Interviewer: The target is ribosome-binding factor A from a Gemmataceae bacterium: MKQHRIARVSEAIREVAAETILFELGDPRIKNVTVTKAEVSGDLQKAKIYVSVMGTQKEQDLCMHGLKHSAGYLQSKLATRLQTRFTPTVTFIRDDGVKKSIEISRIINEALAQSRPDAQPSSAEGTADEAPVEG

The starting antibody Fv, numbered sequentially along each chain, is: VH: QVQLQQPGTELVNPGASLKMSCKTSGYNPSIPYMHWVKQTPGQGLEWIGAIFPRDGFTSYSQKFKGKATLTTDTSSSTAYMQLSSLTSEDSAVYYCARNSHALIGYWGQGTSVTVSS VL: QIVLTQSPSSLAVSVGEKVTLSCKSSQSLSDSSGKKNGLAWYQQKSGRSPKLLLHWASTRASGVPDRFTGSGSGTDFTLTISSVKAEDLAVYYCQQYYSIVYTFGGGTKLEIK

In silico complex, binder last:
Amino acid sequence: MKQHRIARVSEAIREVAAETILFELGDPRIKNVTVTKAEVSGDLQKAKIYVSVMGTQKEQDLCMHGLKHSAGYLQSKLATRLQTRFTPTVTFIRDDGVKKSIEISRIINEALAQSRPDAQPSSAEGTADEAPVEG
Amino acid sequence: QVQLQQPGTELVNPGASLKMSCKTSGYNPSIPYMHWVKQTPGQGLEWIGAIFPRDGFTSYSQKFKGKATLTTDTSSSTAYMQLSSLTSEDSAVYYCARNSHALIGYWGQGTSVTVSS
Amino acid sequence: QIVLTQSPSSLAVSVGEKVTLSCKSSQSLSDSSGKKNGLAWYQQKSGRSPKLLLHWASTRASGVPDRFTGSGSGTDFTLTISSVKAEDLAVYYCQQYYSIVYTFGGGTKLEIK
Repeated sequence: MKQHRIARVSEAIREVAAETILFELGDPRIKNVTVTKAEVSGDLQKAKIYVSVMGTQKEQDLCMHGLKHSAGYLQSKLATRLQTRFTPTVTFIRDDGVKKSIEISRIINEALAQSRPDAQPSSAEGTADEAPVEG
Repeated sequence: QVQLQQPGTELVNPGASLKMSCKTSGYNPSIPYMHWVKQTPGQGLEWIGAIFPRDGFTSYSQKFKGKATLTTDTSSSTAYMQLSSLTSEDSAVYYCARNSHALIGYWGQGTSVTVSS
Repeated sequence: QIVLTQSPSSLAVSVGEKVTLSCKSSQSLSDSSGKKNGLAWYQQKSGRSPKLLLHWASTRASGVPDRFTGSGSGTDFTLTISSVKAEDLAVYYCQQYYSIVYTFGGGTKLEIK
């Protein structure tokens, strides 16, 4: 099935990216990186590689610039490893922090709109808790 | 074969500025960092700084901030280092060097700079 | 900036001897994984440009003979030449690229008796 092939190729891309970043890239801007997932297009011509980067905002920005510089090298590694007719064009996507905060806020708002309030400060005693939020 | 071409010697007056060149040949211009390294007799190698031509990112050793300025001209595959306010302490051999993709693997032959006393 | 301290500053050995050169860093050169050490070794012969020997602490560059090996992690690194040849007369430098501000060690001069 085409979806099974895409899933296999996506996991292979994630593995190659993680190994390449860990063992082969020498740009000092690239450090403290975790590859969290990869997505490949249905025609296998484009790949998004999601990374979590630790550090200050400046350090994270430098890391993303370094990864951008290294995309061509990673593409050559993918060409060797995947042995497909096309080598995917690689884009790195930062996958942390702000996205997580926005999604948590959305989940809280949805839970409050759908649920019975568990902690309603309607009485003088003030039952303390807000409804929880899925993240 | 990747080659880095530098001028062989420069004789300059104290207080002047010097802009030296490093031209890359024999390599496709997916060119990583250009590094600059100073070597004086008896003091080994000192890293001055590096420039990444694609985004203009620079990093300098603290000692050389305000002394060295790195620039590039990607159309000619040439990097430049300008040294300002030259003194006899700036007399040295200056190497340019490039990363392959991991770290510095290609070195120029060096420019010998003599600041006349 | 990260300080690299090399020892000894010089030594003289006979052909065929094993030599061990030390490089110590003022801070760890390992990334958060613990597997990636941003440390390289260079050989410089008199009148020549430096030549890369090892990177990632222990990986030989292309064309470097097997007698050159690197080891260590964190702050303590070693270059070993298992059986010295006359052509190994040189100064050996360690260099860190863990930081975006690179630094070199002071060098170890290897002489052949």

Designer: All structures and binding changes here are computational predictions, unconfirmed by measurement.

Interviewer: How would you categorise VH A102->P with VL S33->A: affinity-enhancing, reducing or neutral?

Designer: Neutral, as predicted, so the starting design remains the reference, our best so far. It has no reliable binding pose for comparison. In the mutant, the CDR-H3 proline only grazes target E24, L25 and G26, and the CDR-L1 alanine makes no lasting contact.

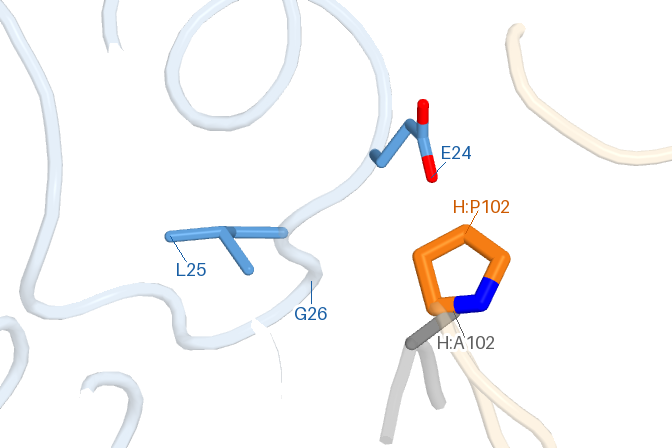
VH A102->P near target E24, L25 and G26, with the old side chain gray, the new one orange and target residues blue. Throughout, dashed lines are the polar contacts of just the one model drawn; the text counts only contacts that most of the models share.

Interviewer: Any binding benefit from VH Y33->E with VL Y97->F?

Designer: None, the pair is a predicted liability. It trades a CDR-H1 ring for an acid and removes a CDR-L3 hydroxyl. Neither design docks convincingly, so contacts cannot explain the drop.

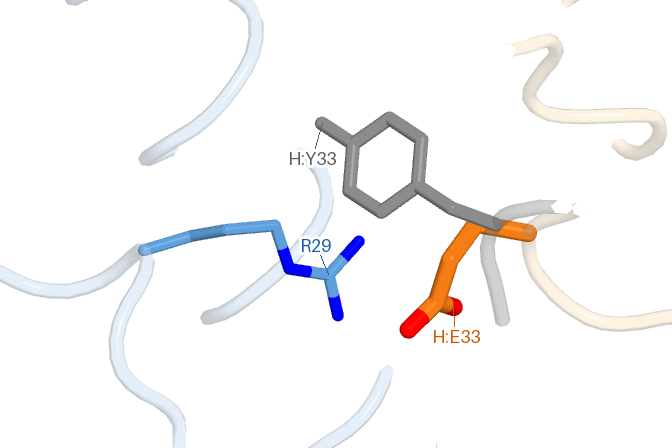
VH Y33->E near target R29, with the old binder laid onto the new pose.

Interviewer: Does binding go down when VH Y33->E comes with VL I100->Q and Y102->W?

Designer: Yes, predicted binding falls, and the reference stays. CDR-L3 gains a polar side chain and a larger ring, but again there is no dependable pose to interpret.

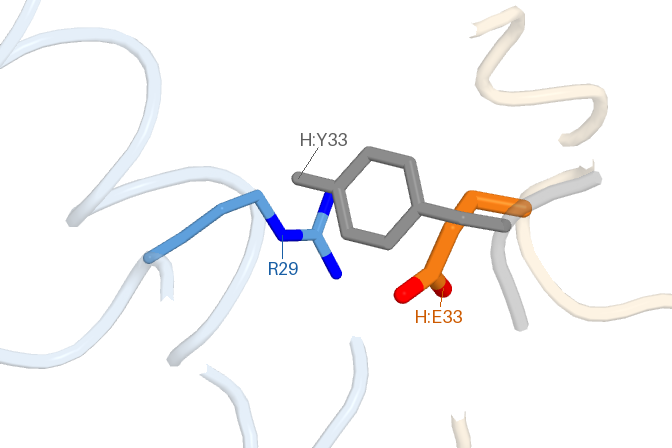
VH Y33->E and target R29, with the old binder superimposed on this mutant's pose.

Interviewer: How would you class VH R54->G?

Designer: Affinity-enhancing in the prediction, and it becomes the reference. A pose now emerges, with this CDR-H2 glycine just brushing target H69. Since glycine offers so little contact, the gain probably comes from removing a bulky, positive side chain near that helix.

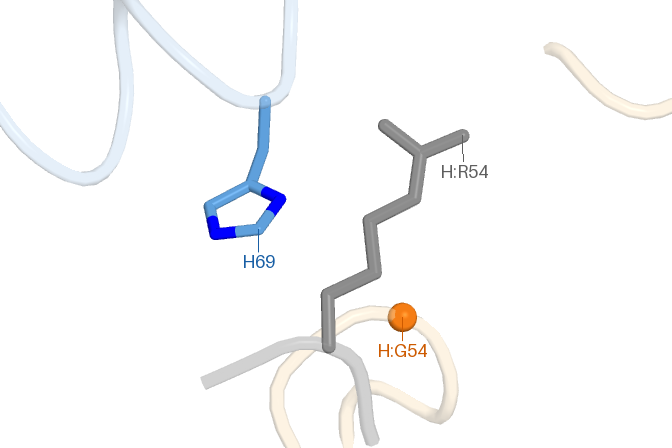
VH R54->G beside target H69.

Interviewer: Is anything gained from VH I31->R and H101->R with VL I100->V?

Designer: Yes, a predicted benefit, and all three are kept. VH I31 has no stable contact, whereas the arginine hydrogen-bonds through its backbone to target H69, although VH D55 loses its bond there. VH R101 retains the histidine's packing against target Y73 but drops its backbone bond to target G26. VL V100, like the isoleucine, rests on target P28 and R29. No single mutation can take the credit.

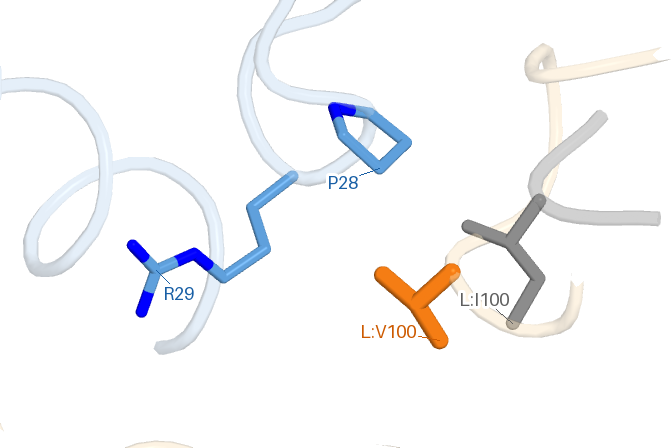
VL I100->V beside target P28 and R29.

Interviewer: Does binding weaken after VH Y33->W with VL D31->N?

Designer: Yes, it is expected to weaken, and the pose becomes uncertain. In the reference, VH Y33 lies against target D27 and hydrogen-bonds to it, while VL D31 only skims target L22, K31 and N32. Tryptophan's bulk and missing hydroxyl may be responsible, though that change isn't isolated.

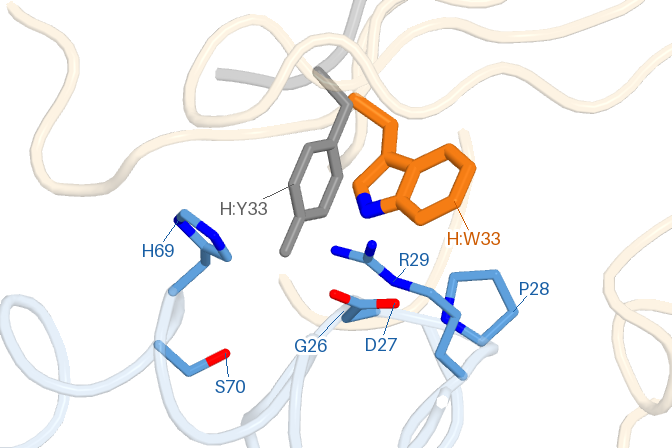
VH Y33->W with target G26 through R29, H69 and S70.

Interviewer: Which category fits VL S33->A alone?

Designer: Affinity-reducing, by prediction, so it is dropped. Serine and alanine both scarcely reach target L22. The pose moves, but the local contacts don't explain the loss.

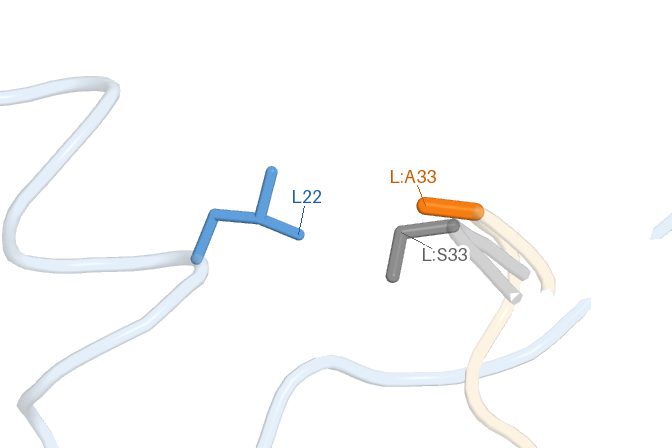
VL S33->A near target L22, with the old binder laid onto the new pose.

Interviewer: Any benefit from VH F52->N with VH L103->E?

Designer: Yes, a computed gain, making this the reference. The phenylalanine lightly touches target R29, and the asparagine lightly touches target D27, R29 and H69. Neither residue at VH 103 holds a contact. VL K36 switches its hydrogen bond from the backbone of target I21 to that of L22, while VH R101 leaves target Y73 and VL W56 leaves target G26. A small polar residue may suit the charged patch, but the contacts give no clear reason.

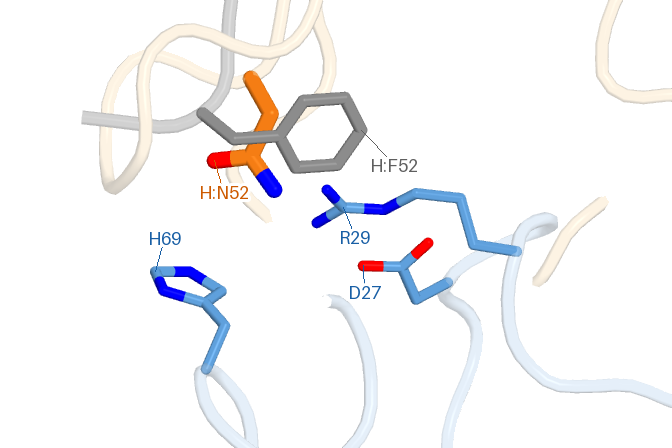
VH F52->N near target D27, R29 and H69.

Interviewer: After VH A102->E with VL G34->N, does binding go down?

Designer: No, predicted binding goes up, and both carry forward. The glutamate sits against target G26, as alanine does, while the asparagine packs against target L22, where glycine offers nothing steady. As the pose shifts, VH R101 meets target F23, and VL D31 packs against target N32 and bonds to its backbone, though VL S32 loses its packing there. The added reach of CDR-L1 plausibly helps.

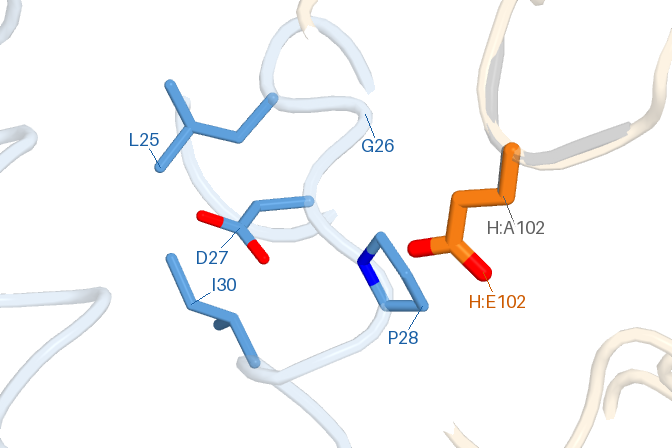
VH A102->E with target L25 through P28 and I30, with the old binder laid onto the new pose.

Interviewer: How do you categorise VL D31->F with VL N34->S?

Designer: Strongly affinity-reducing in the model. Phenylalanine leans on target K31, but its ring cannot replace the aspartate's hydrogen bond to the backbone of target N32. The shorter serine loses target L22. Packing also disappears between VH R101 and target F23, and between VL Y98 and target K31. Either mutation could be costly, and neither is kept.

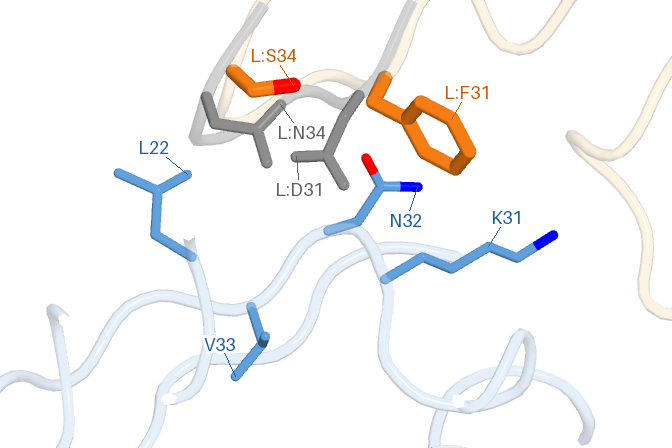
VL D31->F and N34->S with target L22, K31, N32 and V33.

Interviewer: Does VL S33->A with VL G38->K bring any benefit?

Designer: Yes, a predicted one, and this is the new reference. The serine packs against target N32 and bonds to the backbone of target V33; alanine gives up that bond and nestles against both. The lysine grazes target I30 and K31, where glycine has no regular contact. VH S30 gains a backbone-to-backbone bond with target G26, and VL W56 settles on target L22 and F23. Since the alanine alone is unfavorable earlier, its effect may depend on the lysine or the intervening mutations.

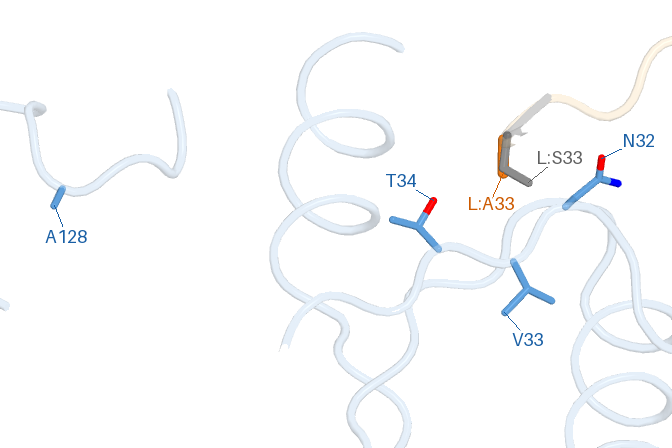
VL S33->A with target N32, V33, T34 and A128.

Interviewer: Does binding fall with VH S30->D plus VL D31->T and Y102->I?

Designer: Yes, predicted binding falls sharply. VH D30 still meets target Y73 but loses the serine's backbone bond to target G26. VL T31 merely brushes target N32, without the aspartate's bond, and VL I102 loses the tyrosine's packing against target P28. The pose shifts, VH N99 loses its bond to target G26, and VL A33 leaves target N32 and V33. The damage seems spread along the target loop.

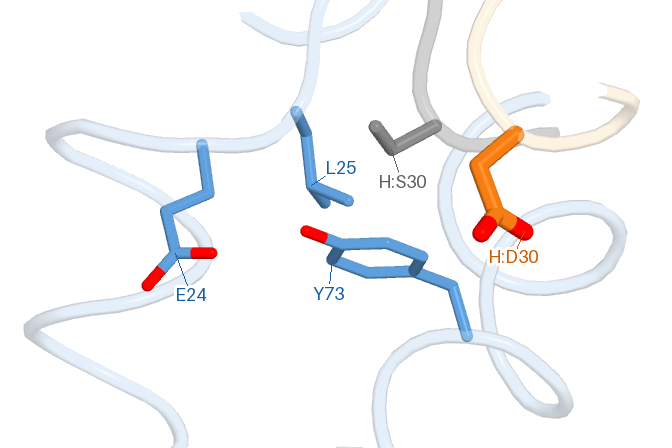
VH S30->D near target E24, L25 and Y73.

Interviewer: Where would you place VH F57->Y with VH R101->K?

Designer: Affinity-neutral as computed, so the reference stands. Either ring at VH 57 lies against target R29 and L62. The arginine bonds to the target backbone at L22 and F23 and packs against F23; lysine bonds at target L22 and L25 and packs along F23 through L25. VH R31 picks up a bond to target F23's backbone. These conservative swaps appear to do equivalent work.

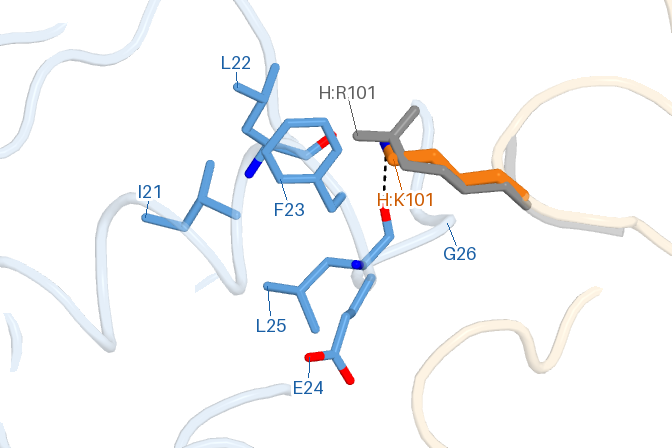
VH R101->K beside target I21 through G26.

Interviewer: Any advantage in VH R31->H with VH D55->Y?

Designer: None, it's a large predicted liability, with no trustworthy pose. In the reference, VH R31 bonds to the backbone of target E24, while VH D55 forms a salt bridge with target R29 and rests against target H69. Histidine has less reach and tyrosine lacks the negative charge, so either could undermine the docking.

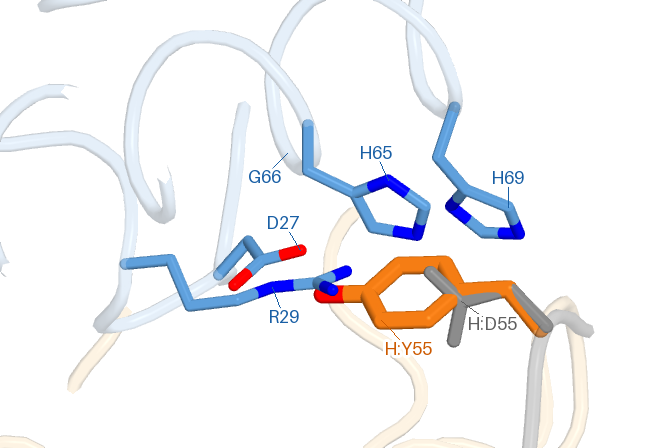
VH D55->Y with target D27, R29, H65, G66 and H69, with the mutant laid onto the earlier design's pose.

Interviewer: Does VL K38->L lower binding?

Designer: Yes, modelled binding drops, so lysine stays. Its faint contact with target I30 and K31 vanishes with leucine. That suggests lysine's length or charge is useful, though such light contact explains little.

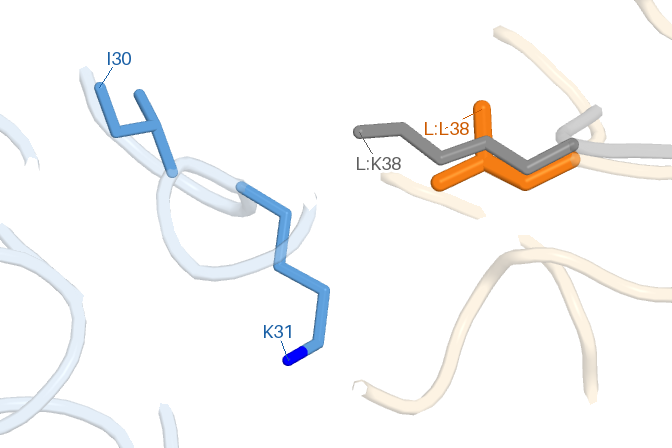
VL K38->L near target I30 and K31.

Interviewer: Which design is best overall?

Designer: The one carrying VH I31->R, F52->N, R54->G, H101->R, A102->E and L103->E, with VL S33->A, G34->N, G38->K and I100->V. It is predicted to bind far better than the start, with a confidently modelled interface: VH: QVQLQQPGTELVNPGASLKMSCKTSGYNPSRPYMHWVKQTPGQGLEWIGAINPGDGFTSYSQKFKGKATLTTDTSSSTAYMQLSSLTSEDSAVYYCARNSREEIGYWGQGTSVTVSS VL: QIVLTQSPSSLAVSVGEKVTLSCKSSQSLSDSANKKNKLAWYQQKSGRSPKLLLHWASTRASGVPDRFTGSGSGTDFTLTISSVKAEDLAVYYCQQYYSVVYTFGGGTKLEIK

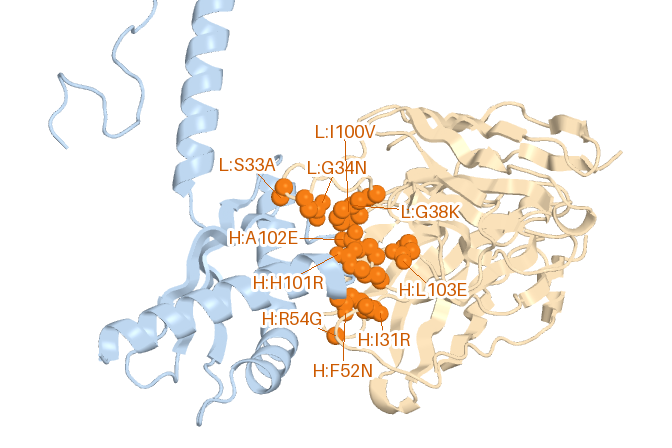
The final complex, with the target pale blue, the binder pale orange and side chains that differ from the start as orange spheres.

Interviewer: What does this target want from a binder?

Designer: The predictions favor hydrogen bonds to the target backbone from L22 to N32. These come from VH S30, R31, N99 and R101, where lysine also seems to serve, and from VL D31. Around target D27 to R29, they favor tyrosine at VH 33, an acid at VH 55 and an aromatic ring at VH 57, with VL V100 and Y102 covering target P28. VL N34 and W56 meet target L22, while VL S32, A33 and Y98 fit along target K31 to V33.

They disfavor arginine at VH 54 and leucine at VL 38. Mutants replacing VH Y33, VH D55 or VL D31 all fare worse, though always alongside other changes, so the cautious choice is to preserve those polar anchors and the packing around them.